Biochemist: The target is a HicA family addiction module toxin from Pseudomonadota.

Target sequence: MRYSSEKEINKLVRRLVISGWEFWHGGRHGRLRAPTGQSTISVPCTPSDHRAVRNFRSEVRRLSHELLNRAKNNLAG

Starting antibody Fv: VH: QVQLVQSGAEVKKPGASVKVSCKGSGYISNFGYLHWVRQAPGQRLEWIGEIIIVIEEPKYNQKFKGRVTLTVDISASTAYMELSSLRSEDTAVYYCARDALIGGRLIMAIWGQGTLVTVSS VL: DVVMTQSPLSLPVTPGEPASISCRSSQSLQYSPNNTLLNWYLQKPGQSPQLLIYGLSNRASGVPDRFSGSGSGTDFTLKISRVEAEDVGVYYCMQDLQTPYTFGQGTKVEIK

Structure prediction before any mutation:
């Protein structure tokens, strides 16, 4: 399934979806939501430059760390 | 049931590198960390580092930074630890260990069988 | 780094008797009122470590209720109410509050 025209973003989104993240279309953007999480991030479906890839990776990294810290320290509770 | 099976024992000379593999069964969930821990003969367990599986982001014990590289091949359900510039002090059993989600918490609970790496001149 | 210190380092026991192992951390392992990030592992002879106790006092699946963990922010105790022959091995406390994660020296429990 194709989630973005950008190869690097598409690869990362595929990995996240296989790992239980939810993807859907919301207007011009794709949306991702982590399993057990309430946070969502936008997926650049047709980005035109490297900053979109870097920014998306940074958002995924931030959310991944947030979720792992909750699970490790039971912060959601 | 998740199991971690590591590659076989290695004998290396000082200055060489070693790459140890850790293959998981039931590795469908990529949530959490995969850790590497070593134990030199008669010594305590020593944490080498971890890798966030889903984003392939490693974090190293500063003691090993510059000599260790952690990677994951998600399609092969296999993690790797490569240690370079080997010294005799690196002789140890090397374990991979994976978090299990227990009581809503990630706990280092699932261990491979260990890989003996012997560094001798 | 958080330093973990165990005592005793060697603990010969008679089967059926209690055993107690102390662990001390160089700083508090209490993350919040109900979260103390201190784990206990047993490494039986020739085996990989196995989890016994997580989060101060919670027994891992399959661990007999003769094992119990307790303590405060820096002082921790693992108790075995009645030691059995299968309990021999090296016991480690471990903190997973901050990297690098660190283990105690180990306490070797053996039948005398």
């Amino acid at each position: 399934m194709r989630y973005s025209s950008e190869k690097e973003i598409n690869k990362l989104v595929r990995r996240l979806v296989i790992s239980g993240w939810e993807f859907w279309h919301g207007g011009r953007h794709g949306r991702l939501r982590a399993p057990t999480g309430q946070s969502t991030i936008s997926v650049p479906c047709t980005p035109s430059d490297h900053r979109a890839v870097r920014n998306f990776r940074s958002e995924v990294r931030r959310l991944s760390h947030e979720l792992l810290n909750r699970a490790k320290n039971n912060l959601a509770g | 049931q998740v199991q971690l099976v590591q590659s076989g024992a290695e004998v290396k000379k000082p200055g060489a590198s070693v790459k140890v593999s850790c293959k998981g069964s039931g590795y469908i969930s990529n949530f959490g960390y995969l850790h590497w821990v070593r134990q030199a003969p008669g010594q305590r367990l020593e944490w080498i580092g971890e890798i966030i599986i889903v984003i392939e982001e490693p974090k190293y014990n500063q003691k090993f930074k510059g000599r260790v590289t952690l990677t994951v091949d998600i399609s092969a359900s296999t993690a790797y630890m490569e240690l370079s510039s080997l010294r005799s002090e690196d002789t140890a059993v090397y374990y991979c260990a994976r978090d299990a989600l227990i009581g809503g918490r990630l706990i280092m609970a699932i261990w491979g069988q260990g890989t003996l790496v012997t560094v001798s001149s | 780094d958080v330093v973990m210190t165990q005592s005793p380092l060697s603990l010969p026991v008679t089967p059926g008797e209690p055993a107690s192992i102390s662990c001390r951390s160089s700083q508090s392992l209490q993350y919040s009122p109900n979260n103390t990030l201190l784990n206990w592992y047993l490494q039986k002879p020739g085996q990989s470590p196995q989890l016994l106790i997580y989060g101060l006092s919670n027994r891992a699946s399959g661990v007999p209720d003769r094992f119990s963990g307790s303590g405060s922010g820096t002082d921790f105790t693992l108790k075995i109410s009645r030691v059995e022959a299968e309990d021999v091995g090296v016991y480690y406390c471990m903190q997973d509050l901050q990297t690098p994660y660190t283990f105690g020296q180990g306490t070797k429990v053996e039948i005398k």

Structural biologist: Every structure and binding effect here is computed from a model's assessment of the interface, not measured.

Biochemist: Numbering sequentially along each chain, what does G to Y at heavy-chain position 32 do?

Structural biologist: Predicted affinity falls. This CDR-H1 glycine just grazes target L68, and the model cannot place the tyrosine mutant reliably. There may be too little room for a ring, or the loop may need glycine's flexibility.

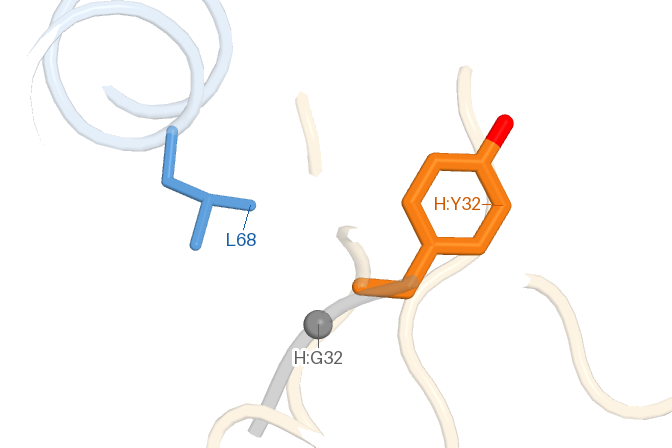
G to Y at heavy-chain position 32 near target L68, with the old side chain gray, the new one orange and target residues blue. Dashes in these pictures mark polar contacts in a single prediction; the text goes by what most predictions agree on, which may be fewer bonds.

Biochemist: And Y to I at heavy-chain position 33?

Structural biologist: That mutant comes out behind in the prediction. The CDR-H1 tyrosine rests against target L68. Isoleucine's placement is uncertain, but a short, branched side chain plausibly covers that leucine less well than a broad ring.

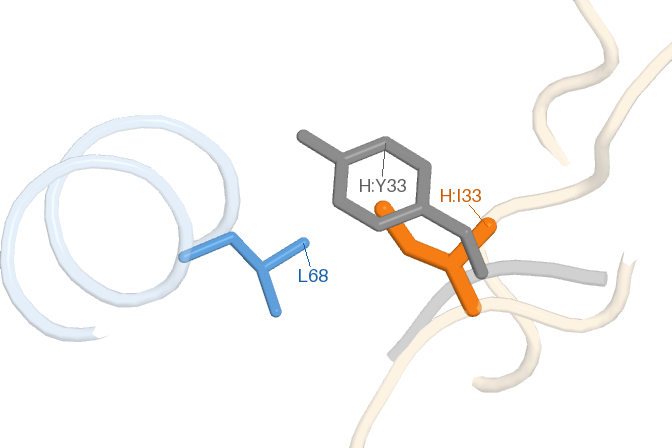
Y to I at heavy-chain position 33, beside target L68.

Biochemist: What about R to I at heavy-chain position 105 with Y to W at light-chain position 31?

Structural biologist: It is expected to be a weaker binder. The CDR-H3 arginine lies against target N74, and the CDR-L1 tyrosine against target N73. Greasier replacements may suit those polar neighbours poorly, but no dependable structure emerges, and neither edit can be singled out.

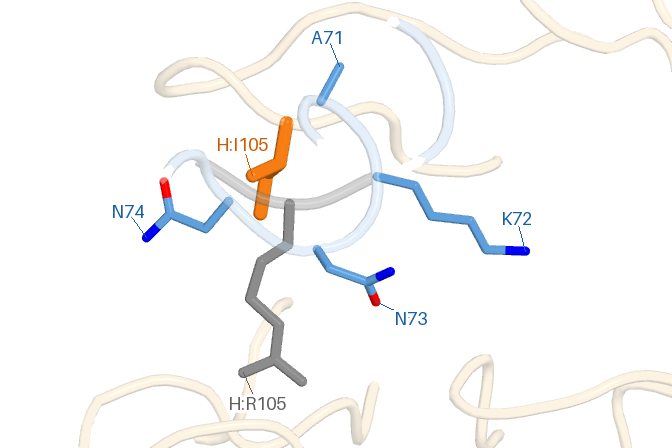
R to I at heavy-chain position 105, with target A71 through N74.

Biochemist: Take F to M at position 31 and E to N at position 57, both heavy-chain.

Structural biologist: Predicted affinity falls sharply. The phenylalanine sits on a hydrophobic patch of target L67, L68 and A71. The CDR-H2 glutamate forms a salt bridge with target R61 and a hydrogen bond to target H65. The new contacts are unclear, and losing the ring, the charge or both could be responsible.

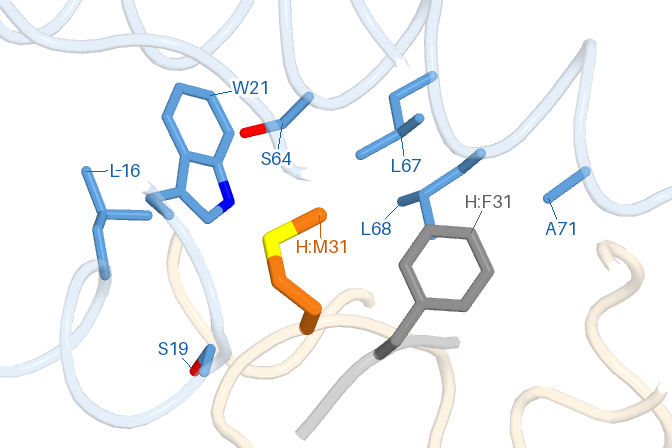
F to M at heavy-chain position 31, among target residues including L67, L68 and A71.

Biochemist: Suppose the heavy chain gets Y to I at position 33 alongside E to D at position 57.

Structural biologist: That is less likely to bind, by the model, which settles on no clear arrangement. Aspartate keeps the charge but has less reach toward target R61 and H65. However, the isoleucine edit loses on its own, so aspartate need not be at fault.

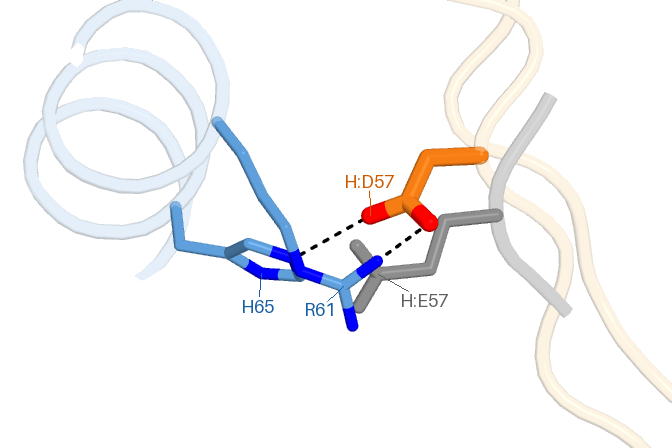
E to D at heavy-chain position 57, with target R61 and H65.

Biochemist: How does I to Q at heavy-chain position 55 fare?

Structural biologist: It comes out far behind in the prediction. This CDR-H2 isoleucine nestles against target R61 and S64. Glutamine's contacts cannot be read, but arginine has a hydrocarbon stem, which may prefer a compact nonpolar partner to a flexible amide.

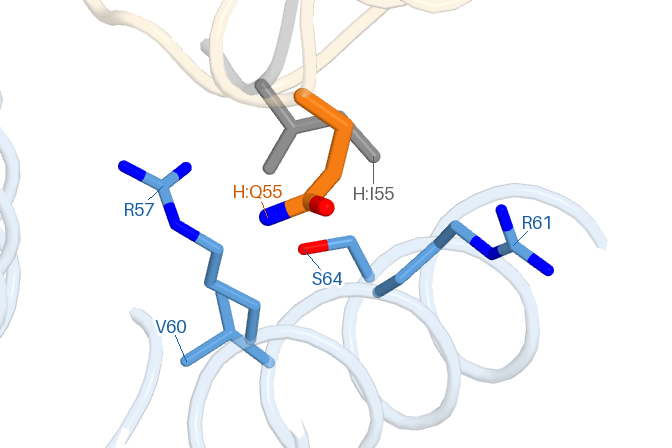
I to Q at heavy-chain position 55, near target R57, V60, R61 and S64.

Biochemist: And I to M there, with R to K at heavy-chain position 105?

Structural biologist: Predicted affinity is lower. Methionine stays hydrophobic and lysine stays positive, yet the model is unsure how this mutant docks. Shape may matter against target R61 and S64, or at target N74; the pair cannot tell us which.

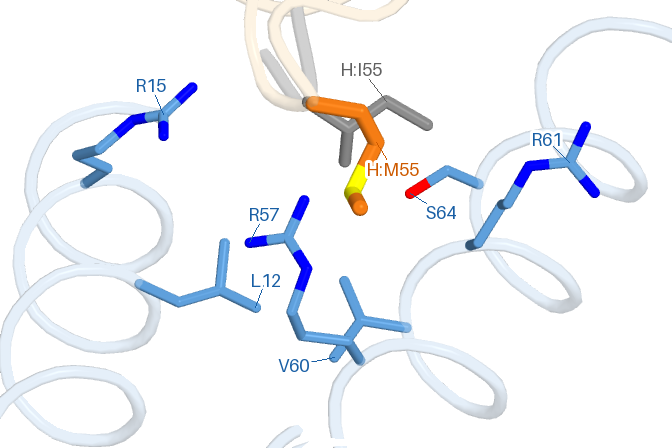
I to M at heavy-chain position 55, with target residues including R15, R61 and S64.

Biochemist: What happens with R to E at heavy-chain position 105 plus L to Q at light-chain position 37?

Structural biologist: It is expected to be a much weaker binder, leaving the starting design as the incumbent. One edit reverses the charge beside target N74, while the other replaces a CDR-L1 leucine that only brushes target N73. Without a trustworthy mutant structure, these modest contacts do not explain so large a drop.

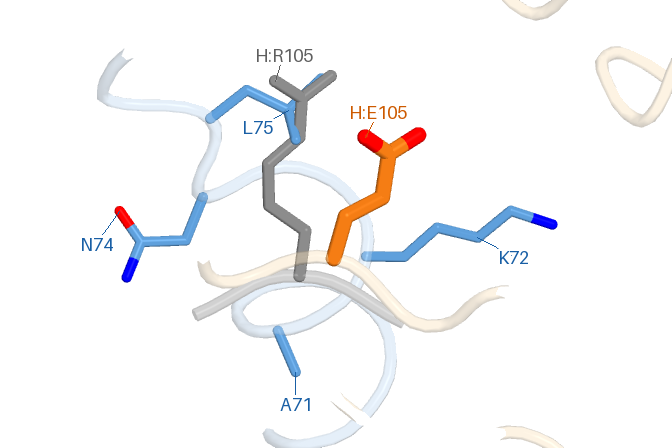
R to E at heavy-chain position 105, near target A71, K72, N74 and L75.

Biochemist: Consider L to S at position 34 and M to V at position 108, both heavy-chain.

Structural biologist: Predicted affinity rises, and this mutant becomes the incumbent. Neither position, in CDR-H1 and CDR-H3 respectively, touches the target consistently before or after, and heavy-chain I52 even loses its contact with target H65. The contacts do not explain the gain, though smaller side chains might let the loops settle differently.

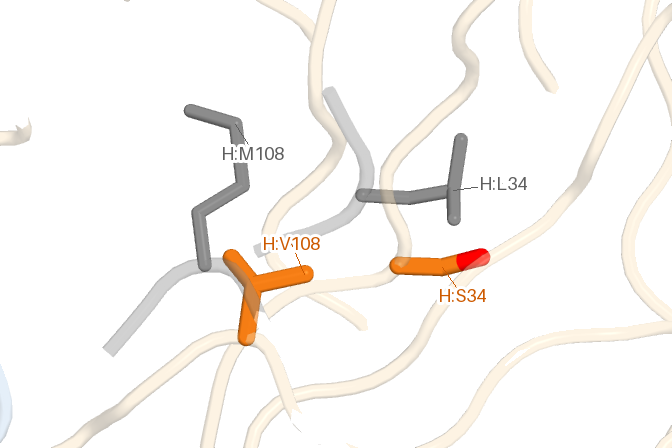
L to S at heavy-chain position 34 and M to V at heavy-chain position 108, with no target residue close enough to draw.

Biochemist: On that background, what about G to A at heavy-chain position 32 with L to Y at heavy-chain position 106?

Structural biologist: The pair comes out behind in the prediction. The glycine skims target L68, while the CDR-H3 leucine leans on target A71, their backbones sharing a hydrogen bond. Extra bulk could disturb this close fit, although the mutant's geometry is unresolved.

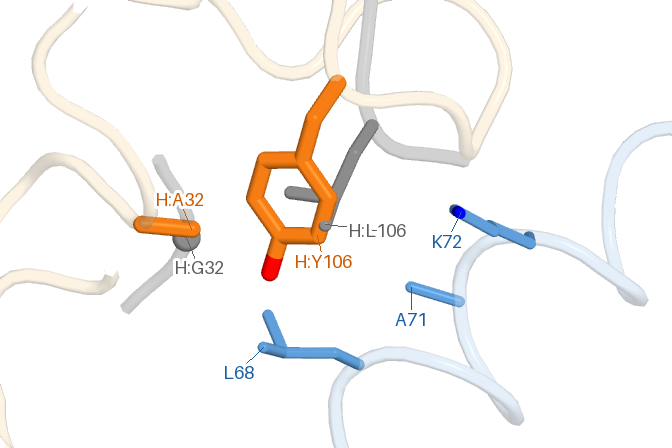
L to Y at heavy-chain position 106 and G to A at heavy-chain position 32, with target L68, A71 and K72.

Biochemist: What does I to D at heavy-chain position 52 do?

Structural biologist: By the model, it is far less likely to bind. This CDR-H2 isoleucine presses against target L68. Aspartate has no reliable placement, but burying a charge against leucine would probably cost it water without supplying a polar partner.

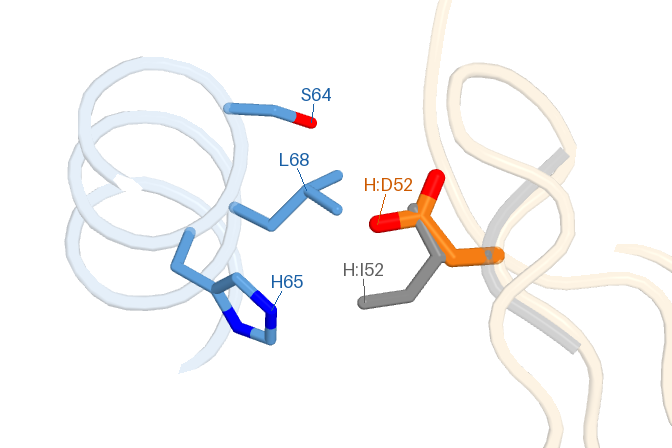
I to D at heavy-chain position 52, beside target S64, H65 and L68.

Biochemist: And G to A at heavy-chain position 32 alone?

Structural biologist: Predicted affinity is much lower, with no convincing bound structure. Both alanine and tyrosine lose here, suggesting that the tight space near target L68, or the backbone shape, calls for glycine. The milder loss when heavy-chain Y106 accompanies this alanine hints at partial compensation.

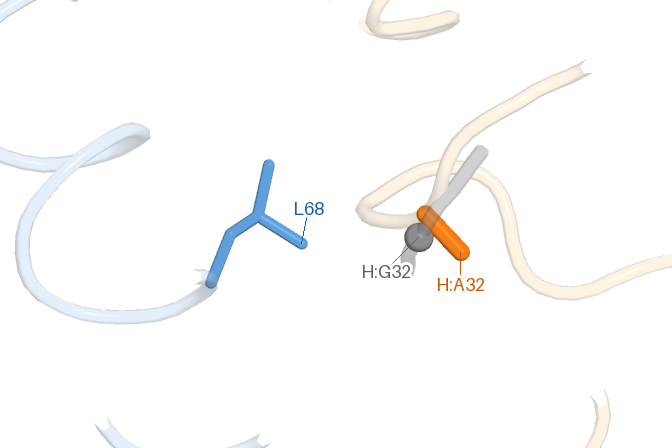
G to A at heavy-chain position 32, next to target L68.

Biochemist: How does Y to I at heavy-chain position 33 fare in the present incumbent?

Structural biologist: Here predicted affinity falls steeply. The tyrosine now lies against target K72 as well as L68, so there may be more to lose by removing its ring. Where isoleucine would sit remains uncertain.

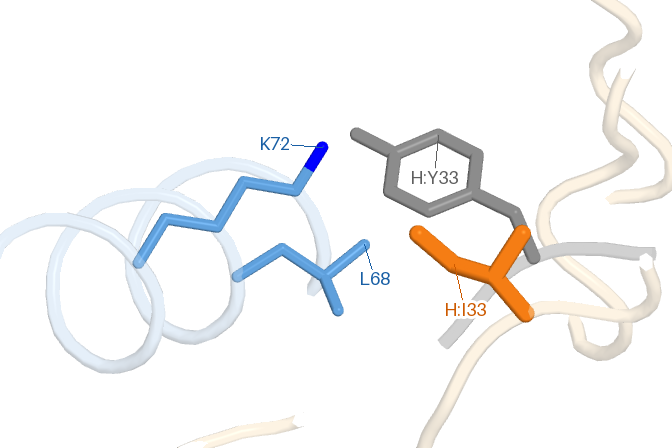
Y to I at heavy-chain position 33, with target L68 and K72.

Biochemist: What about L to K at light-chain position 37?

Structural biologist: That comes out ahead in the prediction and is carried forward. The incumbent's leucine makes no lasting target contact, whereas lysine donates a hydrogen bond to the backbone of target K72. Light-chain N35 also regains a hydrogen bond to the backbone of target N73. Lysine's length and terminal amine seem suited to reaching an exposed carbonyl.

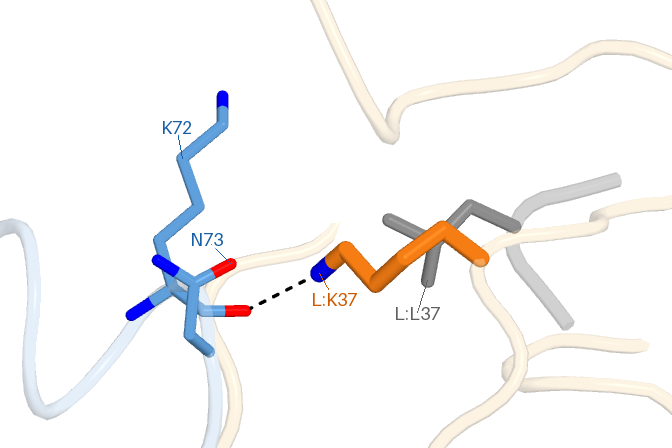
L to K at light-chain position 37, near target K72 and N73.

Biochemist: And K to A at that same position?

Structural biologist: Predicted affinity falls, so lysine stays. Alanine makes no consistent contact, and both hydrogen bonds just gained disappear. This suggests the benefit comes from lysine itself, beyond simply removing leucine.

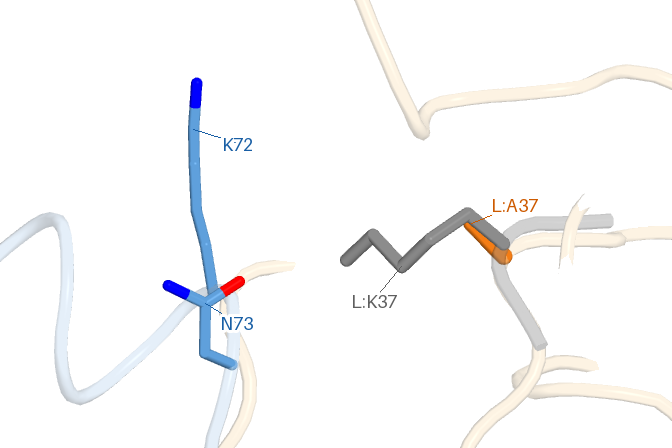
K to A at light-chain position 37, near target K72 and N73.

Biochemist: Take Y to W at position 33 with E to D at position 56, both heavy-chain.

Structural biologist: This mutant is expected to be a stronger binder, and both edits are kept. Tryptophan retains the contacts with target L68 and K72, and the CDR-H2 aspartate preserves the salt bridge to target R15. Heavy-chain I52 meets target H65 again, and light-chain D96 gains a backbone hydrogen bond with target K72. Light-chain K37 now has its charge near that of target K72, a possible cost. The larger ring or the shorter acid may tighten the fit, but their effects are not separated.

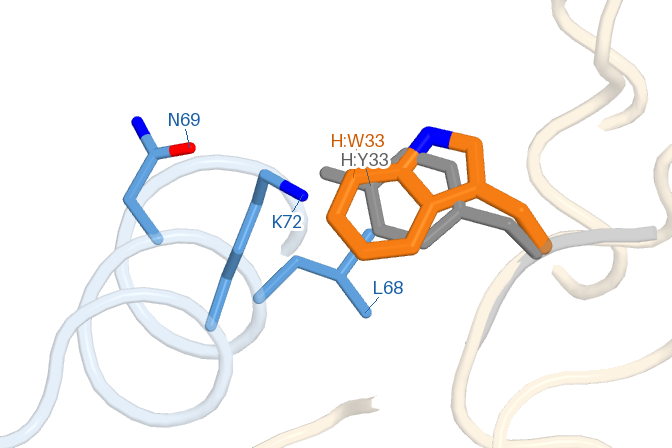
Y to W at heavy-chain position 33, with target L68, N69 and K72.

Biochemist: Which design is best overall?

Structural biologist: That last mutant, carrying heavy-chain W33, S34, D56 and V108 with light-chain K37. Its predicted affinity is far higher than the starting design's, and the model has moderate confidence in its interface.

Final sequence: VH: QVQLVQSGAEVKKPGASVKVSCKGSGYISNFGWSHWVRQAPGQRLEWIGEIIIVIDEPKYNQKFKGRVTLTVDISASTAYMELSSLRSEDTAVYYCARDALIGGRLIVAIWGQGTLVTVSS VL: DVVMTQSPLSLPVTPGEPASISCRSSQSLQYSPNNTKLNWYLQKPGQSPQLLIYGLSNRASGVPDRFSGSGSGTDFTLKISRVEAEDVGVYYCMQDLQTPYTFGQGTKVEIK

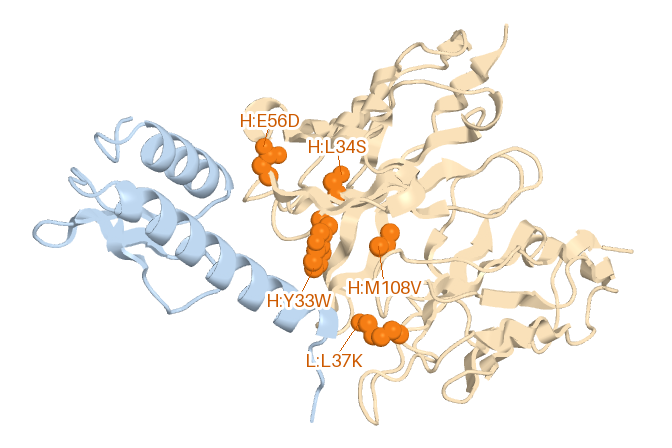
The final complex, with the target pale blue, the binder pale orange and side chains that differ from the start as orange spheres.

Biochemist: So what does this target want from a binder?

Structural biologist: The predictions favor hydrophobic cover over target L67, L68 and A71, supplied by heavy-chain F31, I52, L106 and an aromatic ring at 33. Beside it, acids at heavy-chain 56 and 57 pair with target R15 and R61, while heavy-chain I55 fits against target R61 and S64. Around target K72 they favor hydrogen-bonding partners, here light-chain K37, D96 and Y101. Heavy-chain S34 and V108 help as a pair, apparently indirectly.

They disfavor adding a side chain at heavy-chain G32, trading the ring at heavy-chain 33 for isoleucine, putting an acid at heavy-chain 52 or an amide at heavy-chain 55, and trimming light-chain K37 to alanine. Mutants replacing heavy-chain F31, E57 or R105 also lose, but always carry a second edit, so the case for keeping each is less certain.